The starting design was an 83-residue minibinder that laid its β-strands across the helices of its target, the Apea-like HEPN domain-containing protein from bacteria, with loops and a helix reaching the margins of the site. All structures and effects on binding here are a model's predictions, not measurements.

Target sequence: MVLVTRYMGAKNIREMMQKDQYIEVFTHTQLGIEKILWDKIVGIFESEKAMLVRKTIEESRGRTDRSNATTGELIKWAHFLGAIDNYEWSDLIDFNKKRNDIIHGHGQWWHFDKKHREALYKGIRFLEKNDF

Starting design: LKYALYIDRFDKDNPDDGTAHVAYADSRAEFTPDDIQALLGASFSPAALRKLRAAVRSLDEKIKVVDLDGDSVYFYLRRSLLQ

The two are predicted to dock like this:
């Protein structure tokens, strides 16, 4: 049986934190951030406009074969629309950069250090601030 | 659930701009190509679908990287931390 999505709250993510599980912890934190950002963005608008805004953001790259915004796109849109403040924006940008370094880095210069741990904590605190 | 399939999708020319997905199953054979395509929310070309089918058939606990219609897709098969 395959489940499409299963969100993990910040409490469970903190319990999961081990050095060799950073893919899991970063990924679940990222999924929660995306959920919160979507909820904040669509919550700015009345329901009919919210549907249009969501579609516009998902299609903003000019690709008709994709239905998903990226994490970086959501952070930028959320900040532009005033759904997150400058402190949240800064934290989420650092989280996204460090998450991408770990996951997309391909091992050549890839490493998990204090700065990656701090950025992960910024993502987890964002989840906690939003009761996720 | 014994396995979690972590999927990361990004444009290789914009590696700071990607999406993540997670799927759960009790066995590796339950990760079917059709379910993975649905999870990725995309309409893949026949050539990309052939690559996806091959990658899904060979999933193991090593990272797999596939180019699907201009995006890099990383598959990270892990033992599930959810029981």
């Amino acid at each position: 049986m395959v489940l499409v999505t299963r969100y993990m709250g910040a409490k469970n993510i903190r319990e999961m934190m081990q050095k060799d599980q950073y893919i899991e912890v970063f990924t679940h934190t990222q999924l929660g951030i995306e959920k919160i950002l979507w909820d904040k963005i669509v919550g700015i608008f009345e329901s009919e406009k919210a549907m249009l805004v969501r579609k516009t953001i998902e299609e903003s790259r000019g690709r008709t074969d994709r239905s998903n915004a990226t994490t970086g796109e959501l952070i930028k849109w959320a900040h532009f629309l005033g759904a997150i403040d400058n402190y949240e924006w800064s934290d989420l940008i650092d989280f996204n950069k460090k998450r991408n370094d770990i996951i997309h880095g391909h091992g050549q210069w890839w490493h998990f250090d204090k700065k990656h741990r701090e950025a992960l904590y910024k993502g987890i605190r964002f989840l906690e601030k939003n009761d996720f | 659930l014994k396995y979690a399939l972590y999927i990361d999708r990004f444009d290789k020319d914009n590696p700071d701009d990607g999406t993540a997905h997670v799927a759960y199953a009790d066995s590796r054979a339950e990760f079917t190509p059709d379910d993975i395509q649905a999870l990725l929310g995309a309409s893949f070309s026949p050539a990309a679908l052939r690559k996806l089918r091959a990658a899904v058939r060979s999933l193991d606990e090593k990272i797999k990287v596939v180019d699907l219609d201009g995006d890099s897709v990383y598959f990270y098969l892990r033992r599930s931390l959810l029981q």

The binder's Tyr6 lay against target Ile23, Glu24, Thr27 and His28, while its Asp8, Phe10 and Tyr76 gathered around target Ile103 and His104. The binder loop from Pro15 to Gly18 made hydrogen bonds nearby, and Tyr24 paired with the target's N-terminal backbone. Each round applied its swaps to the template, the best design up to that point.

The first round combined D11S and D17G. Binder Asp11 had formed a salt bridge with target Arg61, and Asp17 a hydrogen bond with target Thr70. The variant was predicted to be a weaker binder than the template. Ser11 found a hydrogen bond to target Arg66, but Gly17 only grazed the surface. Losing both carboxylates, and perhaps loosening the loop, probably outweighed that gain.

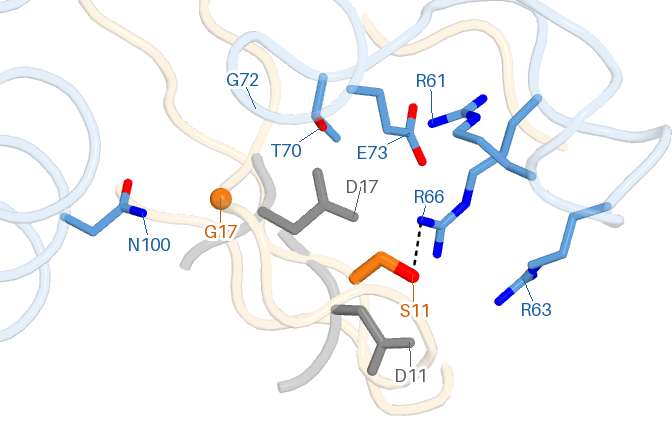
D11S and D17G near target Arg61, Arg66 and Thr70, with old side chains gray, new ones orange and target residues blue. In every panel, a dashed line is a polar contact in that particular model; the text follows the consensus of the predictions, so the two can differ.

Next came G18Y and A42Y. Binder Gly18 had bonded backbone to backbone with target Thr71, while Ala42 brushed target Asp65. With these swaps, predicted affinity fell sharply. The model could no longer place the binder reliably. Either loop may have lacked room for an aromatic ring.

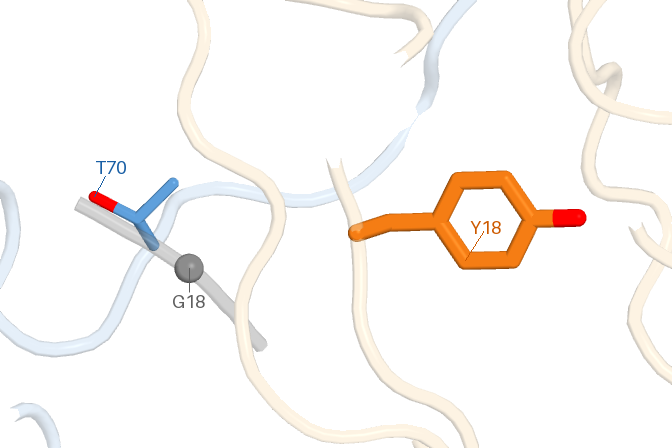
G18Y beside target Thr70, overlaid on the template's pose.

Round 3 tried Y24N and L39S. Besides its backbone pairing, binder Tyr24 had touched target Leu3 and Arg6 and hydrogen-bonded to His28; binder Leu39 had rested on target Val4. The predicted call was greatly reduced binding. No dependable pose emerged, plausibly because small polar side chains could not cover the target's greasy N-terminal segment.

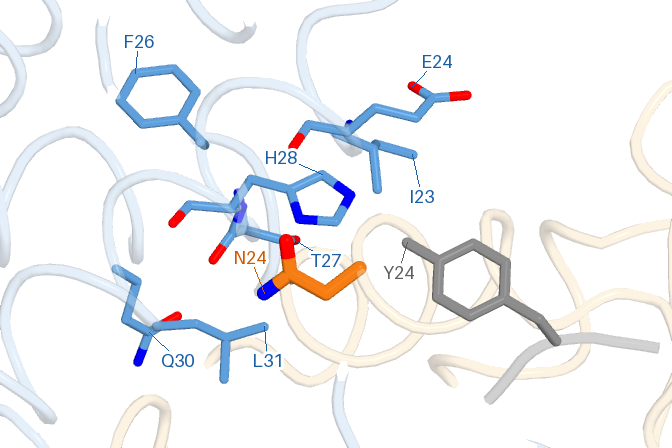
Y24N near target Thr27, His28 and Leu31, overlaid on the template's pose.

A25E and R78T changed two strand positions. Binder Ala25 had skimmed target Met1 and Val2, and Arg78 had formed a salt bridge with target Glu24. The expected consequence was much weaker binding. The binder's placement became uncertain. Threonine could not supply the charge pair, and glutamate may have been unwelcome beside nonpolar residues.

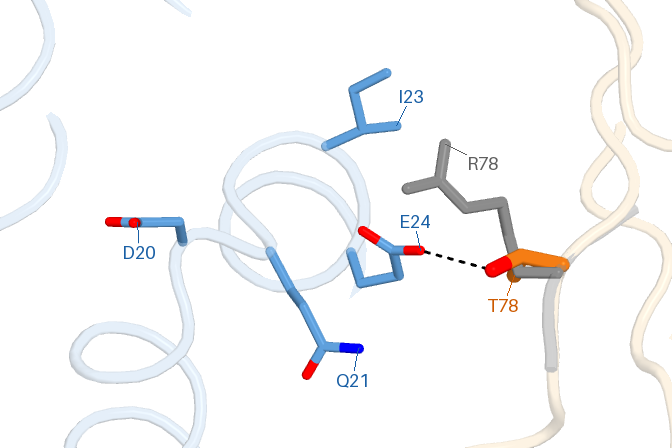
R78T with target Gln21, Ile23 and Glu24.

In round 5, Y6N and G18L replaced the binder tyrosine that hydrogen-bonded to target His28 and the glycine next to target Thr71. This binder was predicted to engage the target far less tightly than the template. It had no trustworthy pose. Asparagine lacks the ring's broad surface, and leucine may have crowded the loop; either could have been responsible.

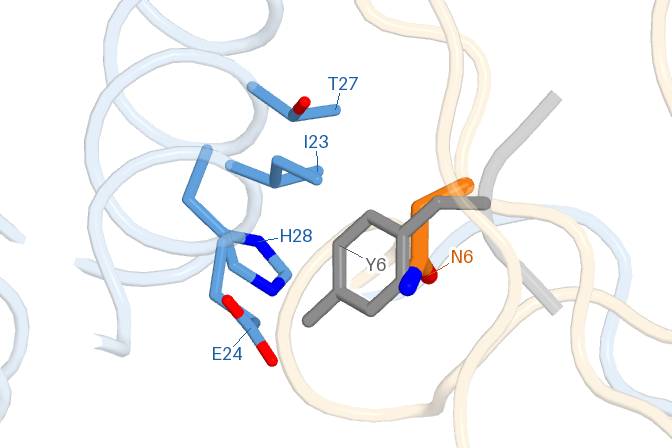
Y6N facing target Ile23, Glu24, Thr27 and His28, overlaid on the template's pose.

Round 6 paired D8F with L82D. Binder Asp8 had touched target Ile103, with a salt bridge to Arg99 and a hydrogen bond to His104; binder Leu82 had leaned on target Arg6. The variant was predicted to be a stronger binder. Phe8 settled against target Ile23, Thr27 and Ile103, while Asp82 made no lasting contact. Binder Phe10 also gained target Asn100 and Ile103, and the Gly18 backbone bonded to target Arg99. Covering this largely nonpolar patch was probably worth more than the salt bridge, although neither swap was tested alone. Both were carried forward in the new template.

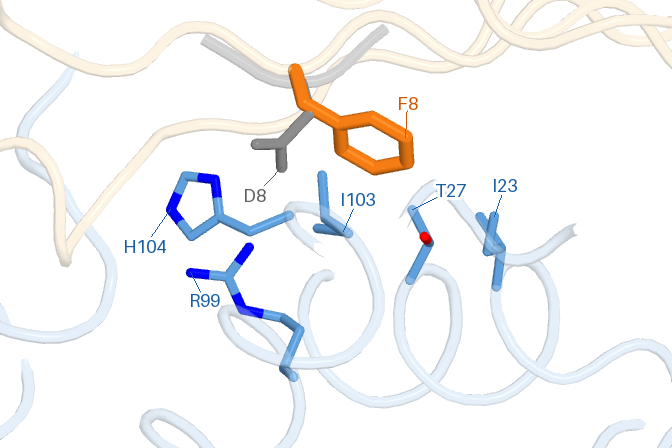
D8F among target Ile23, Thr27, Arg99, Ile103 and His104.

L1Q and A42P followed. Binder Leu1 had touched target Leu3, and Ala42 had lain at the fringe by target Asp65. Predicted affinity stayed about where it was. Gln1 hydrogen-bonded to target Arg6 and Pro42 made no persistent contact, suggesting some tolerance at these edges. The template was kept.

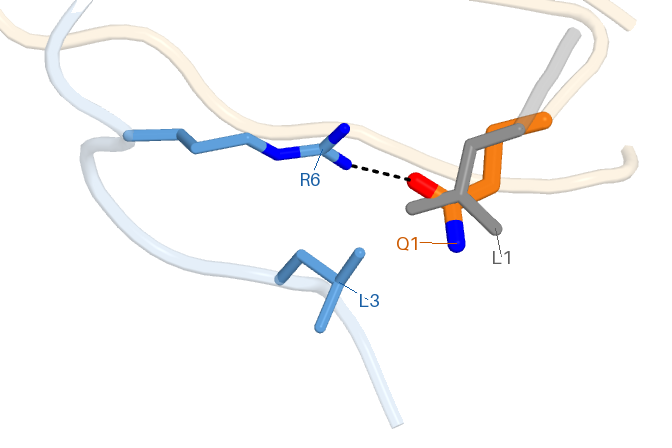
L1Q with target Leu3 and Arg6.

Round 8 introduced T19K and R78Y, where binder Thr19 had rested on target Thr70 and Arg78 had paired with target Glu24. The prediction was reduced binding. Lys19 formed a salt bridge with target Glu34, and Tyr78 lay against target Ile23 and Glu24. These additions may not have repaid the charge pair lost at position 78, which the earlier threonine had also removed.

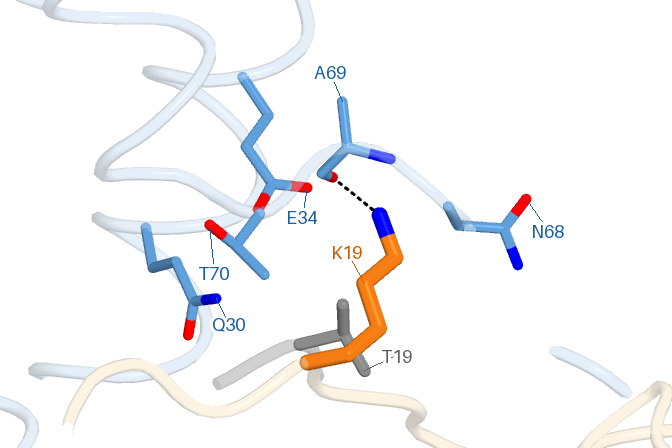
T19K near target Glu34, Asn68, Ala69 and Thr70.

F8G and Y74H came next. Binder Phe8 had covered the patch between target Ile23 and Ile103, while Tyr74 had touched target Ile103 and hydrogen-bonded to His104. The computed consequence was weakened binding. Gly8 left the patch bare and His74 kept only Ile103, consistent with a need for large side chains here.

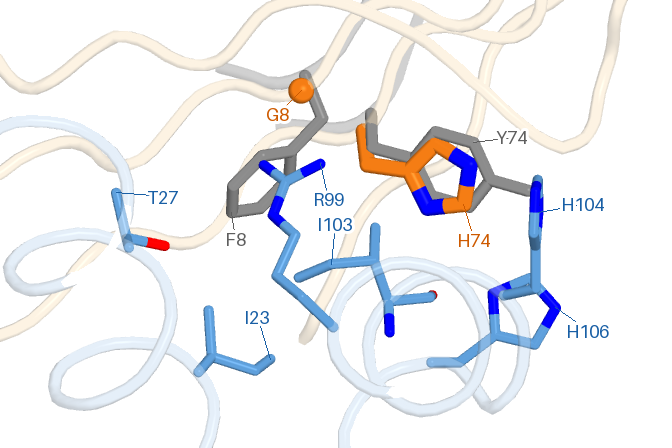
F8G and Y74H with target Ile23, Thr27, Ile103 and His104.

Round 10 tested R9W and V65N. Binder Arg9 had sat near the like charge of target Arg66, and Val65 against target His106. The variant was expected to engage the target much less tightly. The model found no convincing arrangement. Tryptophan may have been too bulky, or asparagine, a poor strand former, may have unsettled the sheet.

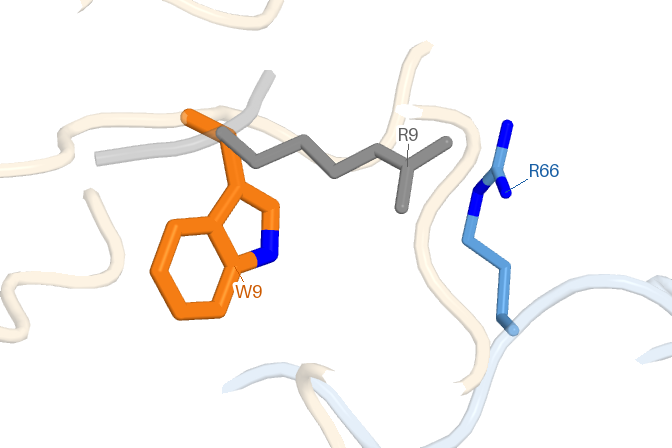
R9W beside target Arg66, overlaid on the template's pose.

In F8L and G18S, the swaps fell on the binder's ring at target Ile23, Thr27 and Ile103 and on the glycine bonded to target Arg99. The result was a weaker predicted binder. Leu8 reached only Ile103, so hydrophobicity without the ring's reach seemed insufficient. Ser18 bonded to target Thr71 and Arg99, but binder Asp16 lost its backbone bond to target Asn100.

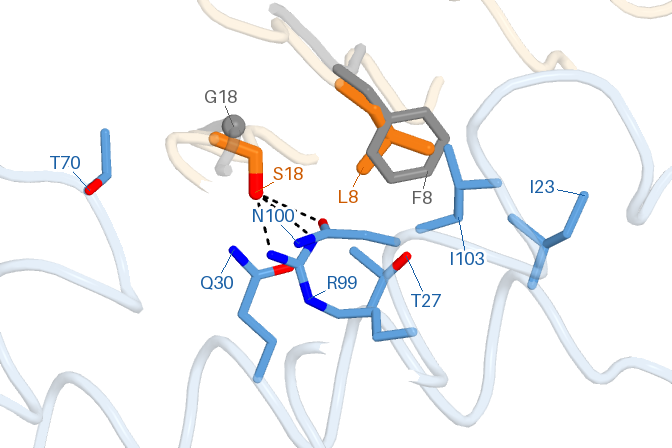
F8L and G18S with target Ile23, Thr27, Arg99 and Ile103.

Round 12 made A20N and L40R. Binder Ala20 had lightly touched target Thr27, Gln30 and Leu31, and Leu40 had grazed target Ser67. Modelled affinity dropped steeply. Asn20 hydrogen-bonded to target Gln30 and Arg99, and the Arg40 backbone to target Asn68, while binder Gly18 exchanged target Arg99 for Thr71. The contacts do not readily explain so large a loss.

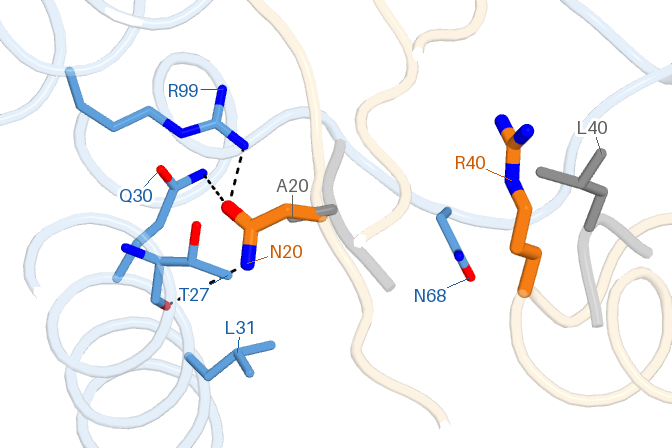
A20N and L40R with target Thr27, Gln30, Asn68 and Arg99.

D17L and E30R each replaced a carboxylate. Binder Asp17 had hydrogen-bonded to target Thr70, Asn96 and the Gly72 backbone, and Glu30 to the backbone of target Met1. The predicted call was a large reduction in binding. Leu17 still touched Thr70 and Gly72 but could not hydrogen-bond through its side chain, and Arg30 hardly met Met1. As with the earlier glycine, position 17 appeared to need its polar group.

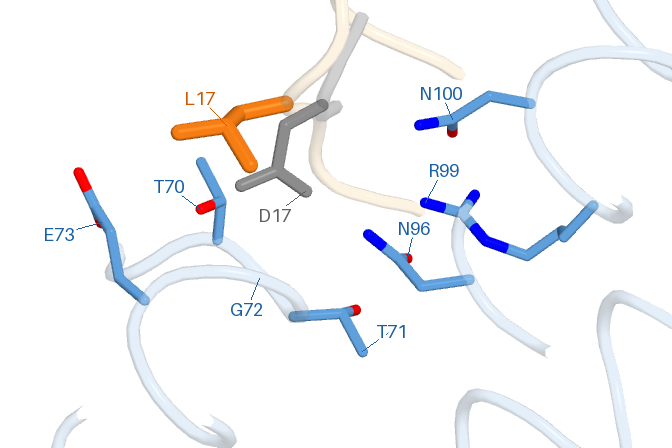
D17L with target Thr70, Gly72 and Asn96.

Round 14 combined R9D, at the binder arginine facing target Arg66, with F31P, where the binder had skimmed target Val2. The expected consequence was weakened binding. Asp9 did form a salt bridge with Arg66, and Pro31 touched target Met1. However, binder Thr19 lost target Thr70, Tyr74 lost target Ile103, and Asp11 came near the like charge of target Glu73, which together may have outweighed the new pair.

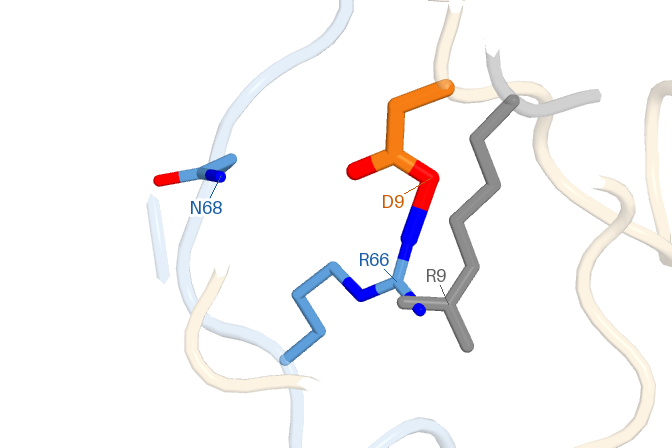
R9D with target Arg66 and Asn68.

F10K and L39N followed. Binder Phe10 had spanned target Asn100, Ile103 and His104, and Leu39 had lain on target Val4. The variant was modelled as engaging the target less tightly. Lys10 kept only His104, and Asn39 scarcely reached the N-terminal segment. Both swaps gave up nonpolar contact, the likely cost.

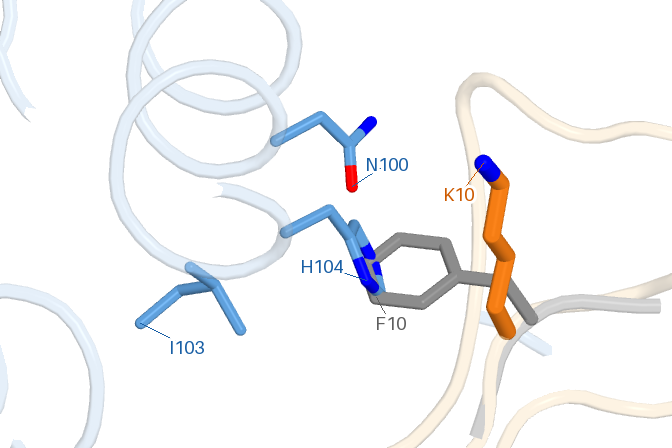
F10K with target Asn100, Ile103 and His104.

Round 16 tried F10M at the same ring, together with A23Q, where the binder had brushed target Val2 to Val4. This was predicted to be a much weaker binder. Met10, like lysine, retained only His104, and Gln23 made just glancing contact. The pose shifted, and the binder loop lost its backbone bonds to target Arg99 and Asn100. A flexible chain seemed a poor substitute for the ring, though glutamine may have contributed.

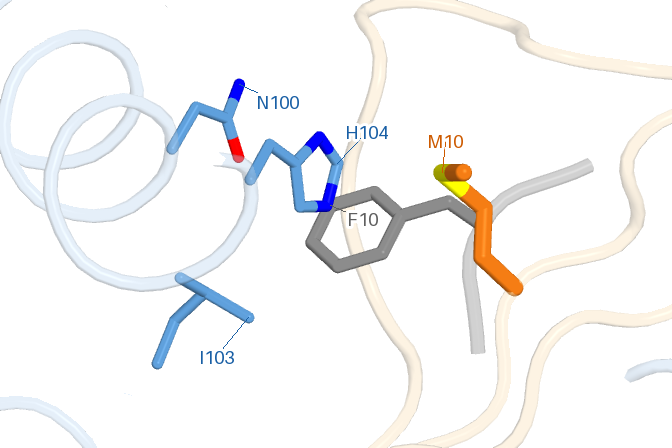
F10M with target Asn100, Ile103 and His104.

I63L and D71E were conservative swaps. Binder Ile63 had touched target His106, and Asp71 had paired with target Arg63. Computed affinity fell. Leu63 kept its contact and Glu71 paired with target Arg66 instead, while binder Gly18 lost target Arg99 and Tyr76 lost target Glu24. The local contacts offer no clear explanation.

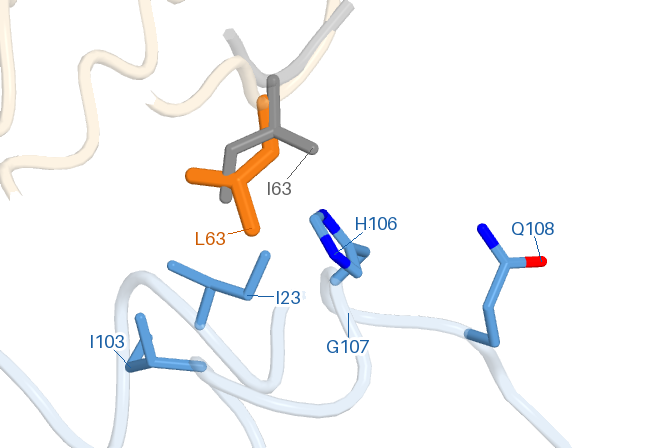
I63L with target Ile103 and His106.

Round 18 brought R9H and D35E. Binder Arg9 had still faced target Arg66, and Asp35 had grazed target Val2. The prediction was enhanced binding. His9 and Glu35 made little contact themselves, but binder Asp13 gained a salt bridge to target Arg63, and the Leu39 and Leu40 backbones bonded to target Asn68. Relieving repulsion may have let the binder settle closer. Tryptophan and aspartate had also removed the positive charge, however, so histidine's modest size and neutrality, or the accompanying swaps, presumably mattered. This variant became the template.

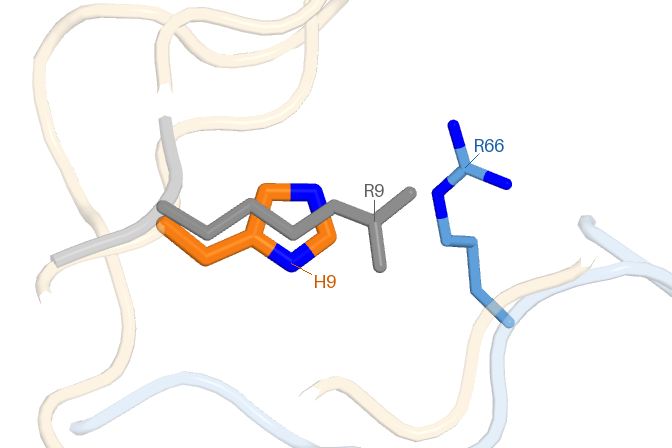
R9H beside target Arg66.

Round 19 applied V22I and E30D. Binder Val22 had rested on target His28 and Leu31, and Glu30 on target Met1. The computed consequence was preserved binding. Ile22 additionally reached target Thr27, while the shorter Asp30 drew back from Met1, changes that may have offset each other. The template was retained.

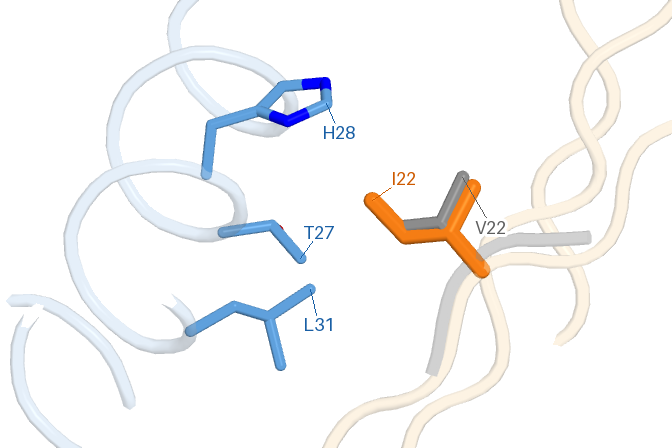
V22I with target Thr27, His28 and Leu31.

The best design overall came from round 18 and carried D8F, R9H, D35E and L82D. It had a confidently modelled interface and was predicted to bind better than the starting design.

Final design: LKYALYIFHFDKDNPDDGTAHVAYADSRAEFTPDEIQALLGASFSPAALRKLRAAVRSLDEKIKVVDLDGDSVYFYLRRSLDQ

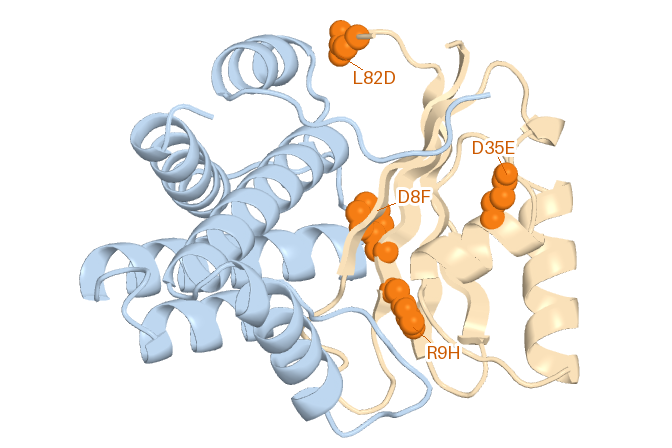
The final complex, with the target pale blue, the binder pale orange and side chains that differ from the start as orange spheres.

For this target, the predictions favored an aromatic center: binder Phe8 over target Ile23, Thr27 and Ile103, Phe10 and Tyr74 around target Ile103 and His104, and Tyr6 against target His28. Toward the target's N-terminus, they favored keeping Tyr24 and a nonpolar residue at binder position 39. The polar rim was best served by Asp17 at target Thr70 and Asn96, an unencumbered Gly18, and Arg78 opposite target Glu24. Binder carboxylates suited target Arg63 and Arg66, with histidine the best residue tried at position 9.

The predictions disfavored shrinking the central rings or replacing them with flexible chains, enlarging position 18, and trading established contacts for new salt bridges or hydrogen bonds at the edges. Because swaps always came in pairs, each of these preferences remains an inference.